Mutating a minibinder against a plasmid stabilization system protein

The target was a plasmid stabilization system protein from Methanobrevibacter cuticularis, and the binder was a helical miniprotein of 91 residues.

Target sequence: MLINLKKDISFKIKVYPQVDKFLKRLSKKDPLNLKQVMGSIREIEKEPYKYGFIQGSVKARKKRKGDYRIIYMVDDSTNPPEILIFQAEHRKKVYKNIEDLL

Starting binder: SLYLIMYRKYSSIIKRYAKKEITAEEFQSELYDVMKSAPMPKPIIMALIVKAAKEQEEIFKKNGKEQGGGENKEYDIDDAIILAQMLVNQL

The site on the target comprised a loop from F53 to S57, a basic patch around K62, R64, R69 and R91, a strand surface bearing I71, F86 and Q87, and a C-terminal stretch including Y95, I98, L101 and L102. The starting binder laid helix 4 across the strands and helix 3 against the C-terminal stretch.

All structures and effects on binding were computed, not measured. Each trial was built on and compared with the best design so far, called the incumbent.

1. The affinity of the L31I+D78E+M86F variant was estimated to be lower than that of the starting design. Binder D78 had formed salt bridges with target R69 and R91, M86 had rested on target I71 and F86, and L31 had no lasting contact. The variant could not be placed reliably, leaving the cause open.

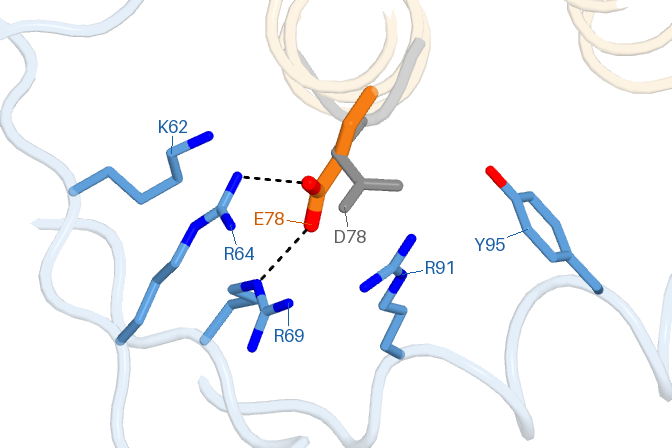
D78E near target K62, R64, R69 and R91, with the old side chain gray, the new one orange and target residues blue. These views use one predicted model apiece and draw its polar contacts as dashes; the description keeps to bonds found in a majority of the models.

2. With P43A+L48M+D79N, the binder was predicted to bind far less tightly, and no dependable complex emerged. Binder D79 had paired with target K62 and hydrogen-bonded to the Q55 backbone. Neutralizing it plausibly hurt, although the mutations beside target L101 and L102 may have contributed.

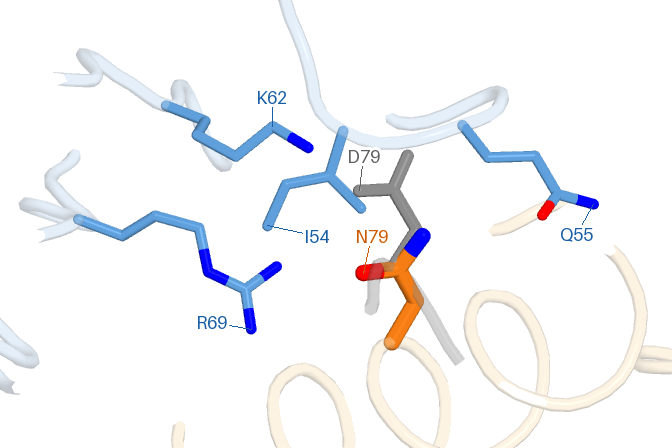
D79N beside target I54, Q55, K62 and R69.

3. The model indicated that A38V+M86F left the interface about as strong as before, and the incumbent stayed. The new phenylalanine lay against target Y16 and F86, exchanging the I71 contact for an aromatic neighbor. Binder position 38 remained out of steady contact.

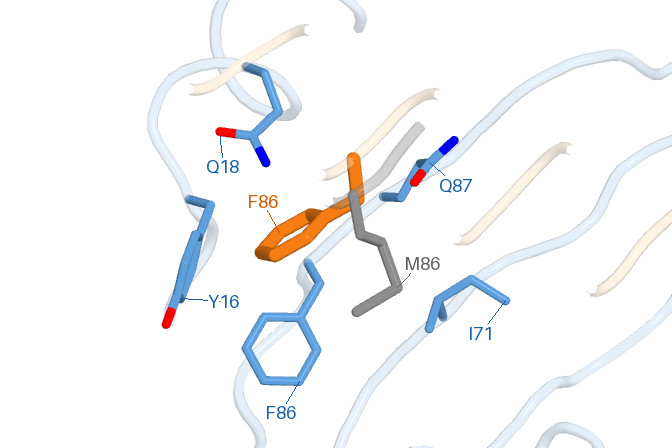
M86F among target Y16, I71, F86 and Q87.

4. L83M was predicted to be strongly affinity-reducing. Binder L83 had nestled against target I54, and the variant had no well-defined binding mode. Since methionine is also hydrophobic, leucine's branched shape probably mattered.

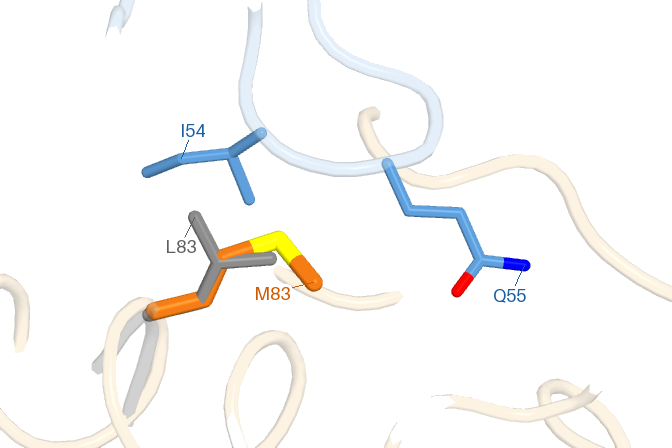
L83M next to target I54 and Q55.

5. For T23S+K73G+D76S, computed affinity decreased sharply relative to the incumbent. Binder D76 had formed a salt bridge with target K62, T23 had grazed target G56, and K73 had no regular partner. With the variant's placement uncertain, lost charge pairing and altered loop flexibility were both possible causes.

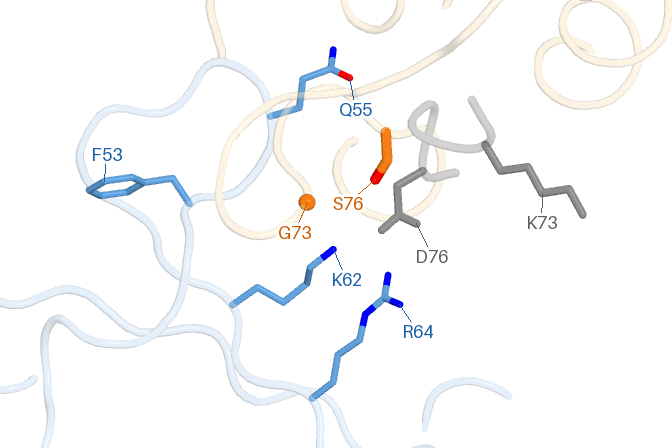
D76S and K73G overlaid on the earlier design's pose, near target F53, Q55, K62 and R64.

6. According to the prediction, K20N+E66N+D78E made the binder better at holding the target, and this became the incumbent. Binder N20 hydrogen-bonded to target Q55, which lysine had merely leaned on. The longer E78 paired with target K62, R64 and R69, giving up R91, while N66 stayed clear of the interface. Either new polar arrangement could have supplied the gain.

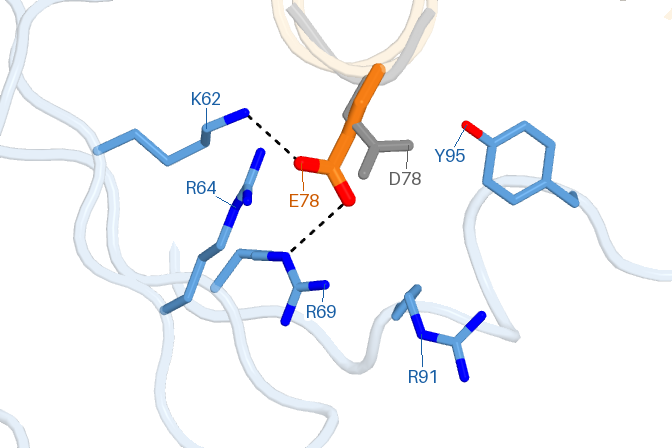
D78E with target K62, R64, R69 and R91.

7. The affinity of the Y17L+Y75F+N89E variant was estimated to be far below the incumbent's, with no trustworthy placement. Binder Y17 had held target Q55 through packing and hydrogen bonds, whereas Y75 and N89 had only brushed the target. Losing the ring and hydroxyl of Y17 was therefore the likeliest cause, though it was not tested alone.

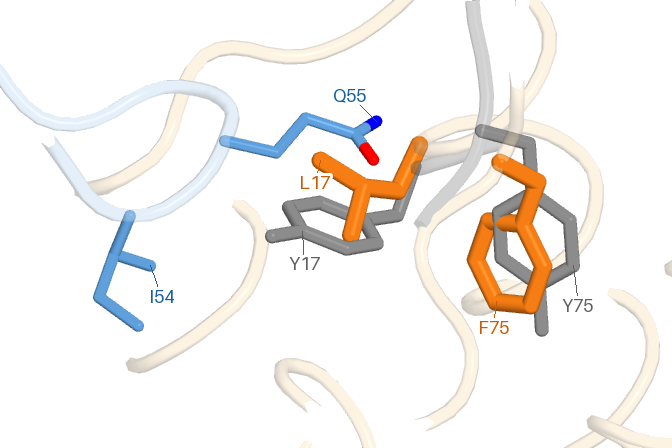
Y17L and Y75F overlaid on the earlier design's pose, beside target I54 and Q55.

8. With E78G, the binder was predicted to bind less tightly. Glycine gave up the salt bridges to target K62, R64 and R69 and scarcely reached the surface. This single mutation supported the value of a carboxylate facing the basic patch, although glycine can also destabilize a helix.

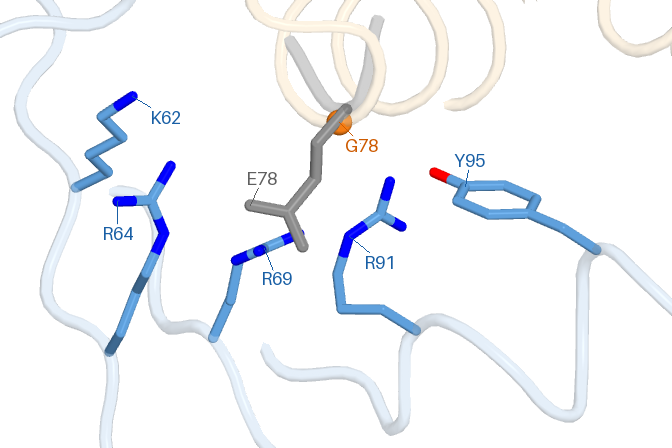
E78G facing target K62, R64, R69 and Y95.

9. The model indicated that T23S+D76H weakened the interface. Binder H76 lay against target Q55 but lacked aspartate's hydrogen bond there and its salt bridge to K62. Binder E78 also lost target R64. Since S23 grazed target G56 just as threonine had, histidine seemed the likelier cause.

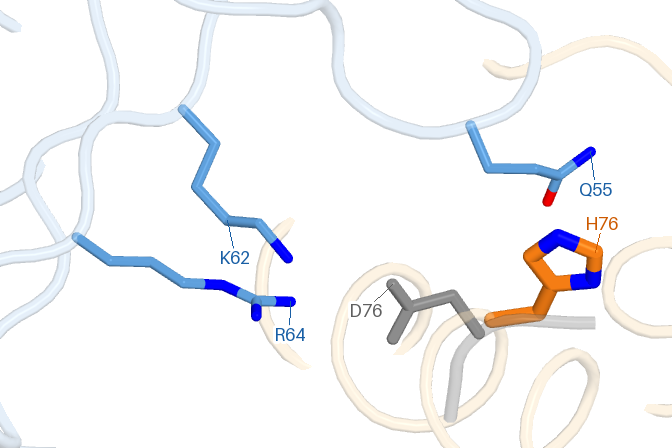
D76H near target Q55, K62 and R64.

10. E78W+D79R was predicted to be severely affinity-reducing, and the complex was poorly defined. Both acids had paired with the target's basic patch. A bulky indole and a positive side chain removed that attraction and probably added crowding and repulsion.

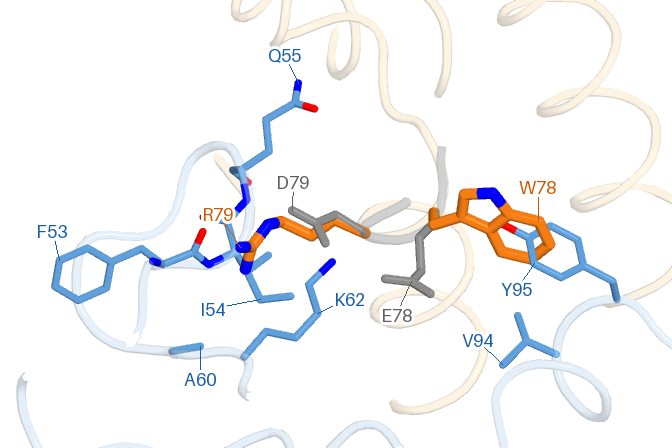
E78W and D79R overlaid on the earlier design's pose, near target I54, Q55, K62 and Y95.

11. For I44V+D76S, computed affinity roughly matched that of the incumbent, which was retained. Binder V44 still only skimmed target L101, while S76 lost the salt bridge to target K62 but hydrogen-bonded to Q55. New links from binder E74 to target R91 and binder Y75 to target R64 may have compensated. An acid at position 76 thus looked dispensable here.

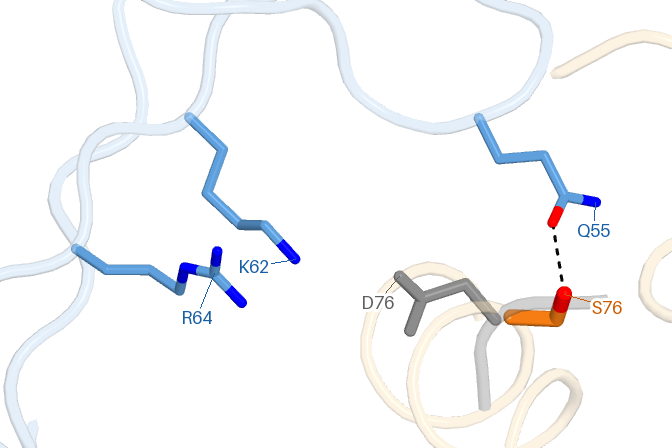
D76S near target Q55, K62 and R64.

12. According to the prediction, Y17R+Q90R made the binder much worse at holding the target, and no reliable arrangement was found. Binder Q90 had made no sustained contact, so suspicion again fell on losing Y17's grip on target Q55. Extra positive charge may also have suited this basic target poorly.

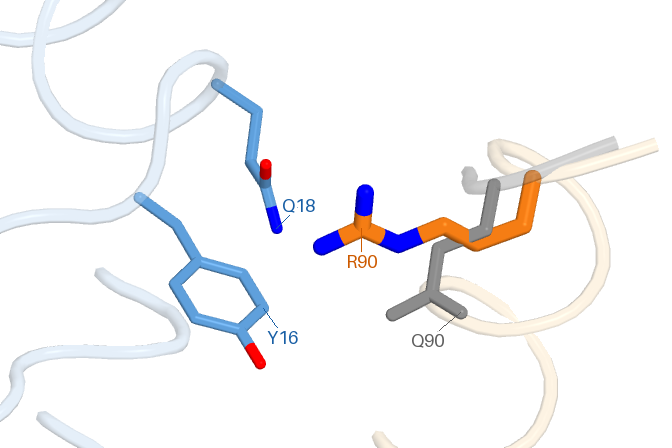
Q90R overlaid on the earlier design's pose, near target Y16 and Q18.

13. The affinity of the A47V+I81S+Q90K variant was estimated to be far lower than the incumbent's. Binder A47 had sat against target L102, and I81 against target V94 and Y95. Valine may have crowded the first spot, or serine left the second uncovered, but the variant's structure was too uncertain to tell.

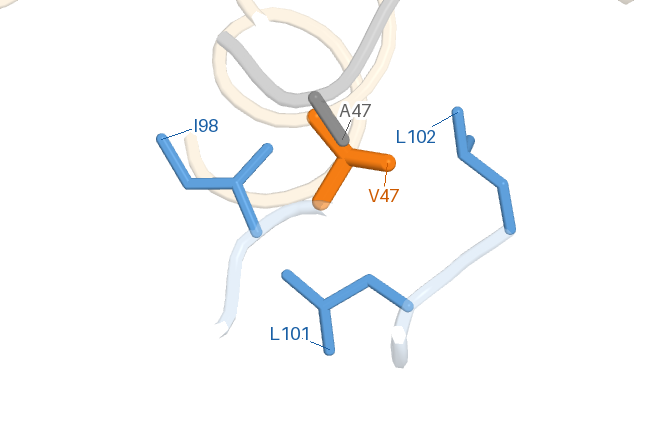
A47V overlaid on the earlier design's pose, beside target I98, L101 and L102.

14. With Q90K alone, the binder was predicted to bind about as tightly, and the mutation was not kept. Neither side chain engaged the target consistently. This pointed to A47V, I81S or both as the source of the previous loss.

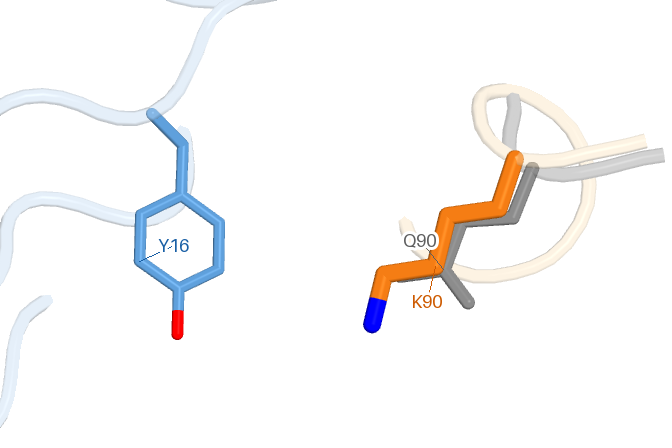
Q90K near target Y16.

15. The model indicated that I77A greatly strengthened the interface, giving a new incumbent. Isoleucine had only grazed target Y95, and alanine made no lasting contact, so local contacts did not explain the gain. Elsewhere, binder Y3, Y7 and I44 now met target L101, L102 and K96, respectively, while V50 lost target I98 and D76 lost its bonds to target Q55 and K62. Removing bulk may have let the target's C-terminal stretch settle differently.

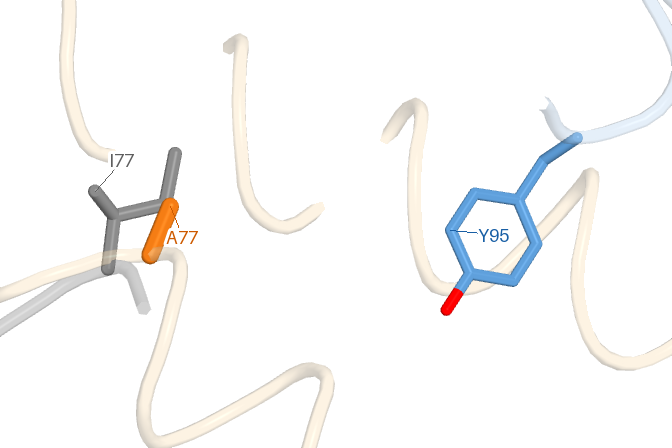
I77A beside target Y95.

16. M86P was predicted to be affinity-reducing. Proline kept the contact with target Q87 but lost I71 and F86, and the newly gained contacts of binder Y3, Y7 and I44 disappeared. Its short reach and tendency to distort helices probably both contributed.

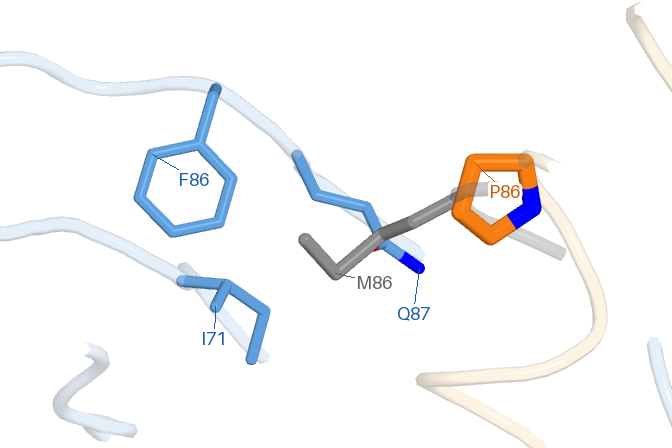
M86P facing target I71, F86 and Q87.

17. For K15E+M86F, computed affinity increased relative to the incumbent, and both mutations were carried forward. Binder F86 met target Y16, F86 and Q87, while binder I82 gained a backbone hydrogen bond to Q87. Binder E15 had no steady partner but made the net charge more negative. Because M86F had brought no gain alongside A38V in trial 3, the benefit may have depended on K15E or the intervening mutations.

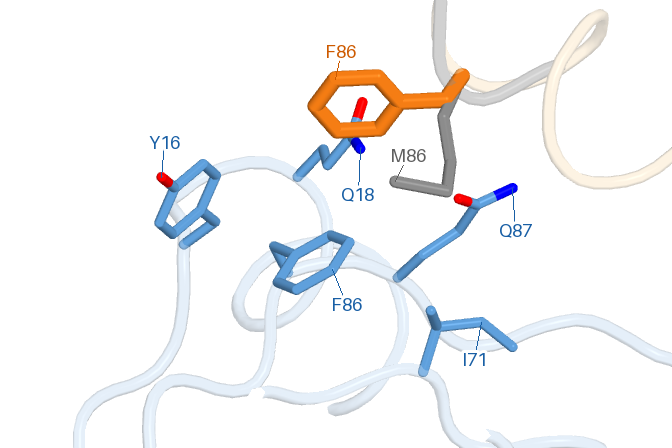
M86F among target Y16, I71, F86 and Q87.

18. According to the prediction, T23S made the binder no better or worse at holding the target, so threonine stayed. Both side chains made only glancing contact with target G56. Although the background had changed, this suggested that the other mutations caused the losses in trials 5 and 9.

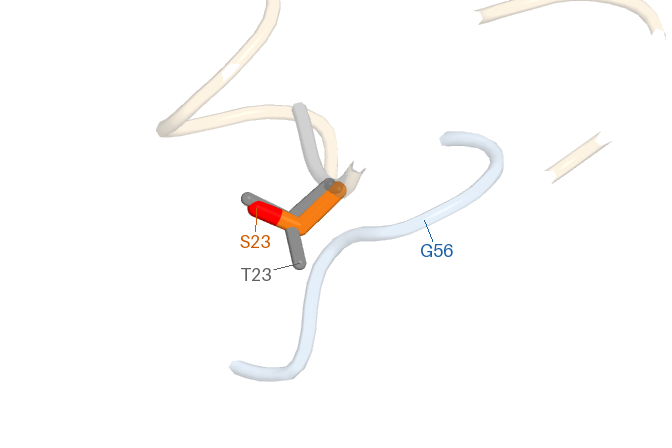
T23S beside target G56.

19. The affinity of the E78D+F86M variant, a double reversion, was estimated to be lower than the incumbent's. Binder D78 kept target K62 and R69 but no longer reached R64, and M86 traded target Y16 for I71. Either change could have accounted for the decline.

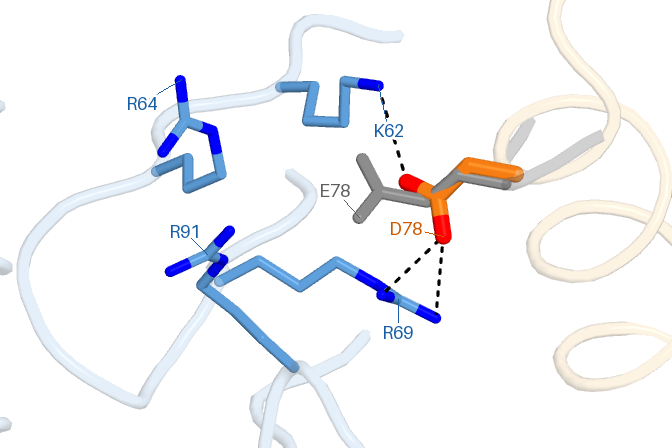
E78D with target K62, R64, R69 and R91.

The best design came from trial 17. It carried K15E+K20N+E66N+I77A+D78E+M86F and was predicted to bind far better than the start, with a confidently modelled interface.

Final binder: SLYLIMYRKYSSIIERYAKNEITAEEFQSELYDVMKSAPMPKPIIMALIVKAAKEQEEIFKKNGKNQGGGENKEYDAEDAIILAQFLVNQL

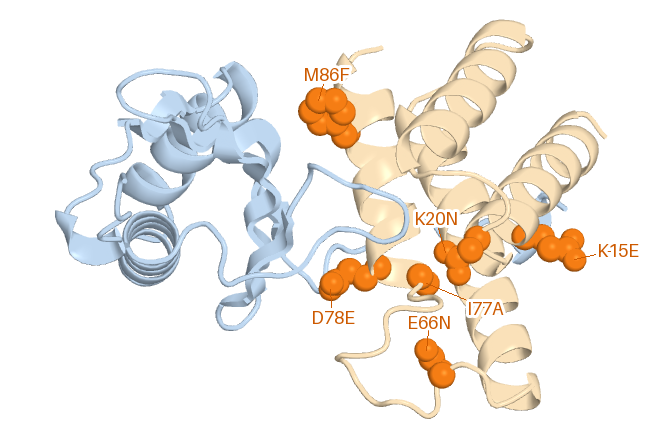
The final complex, with the target pale blue, the binder pale orange and side chains that differ from the start as orange spheres.

The predictions favored acidic side chains facing the target's basic patch: glutamate at binder position 78, long enough to span target K62, R64 and R69, and aspartate at 79, linking target K62 to the Q55 backbone. Around target Q55 they favored hydrogen-bonding partners, binder Y17 and N20. The evidence for positions 17, 20 and 79 came only from combined mutations.

For packing, the predictions favored leucine at binder position 83 against target I54 and a large nonpolar residue at 86, with phenylalanine reaching target Y16 and F86 in the best design. That design also retained binder A47 and I81 against the target's C-terminal stretch. Small alanine at 77 gave the clearest gain from a single mutation.

The predictions argued against methionine at binder position 83, glycine at 78 and proline at 86. Less directly, they disfavored replacing Y17, neutralizing or reversing D79, placing histidine at 76, and combining a larger residue at 47 with a small polar one at 81.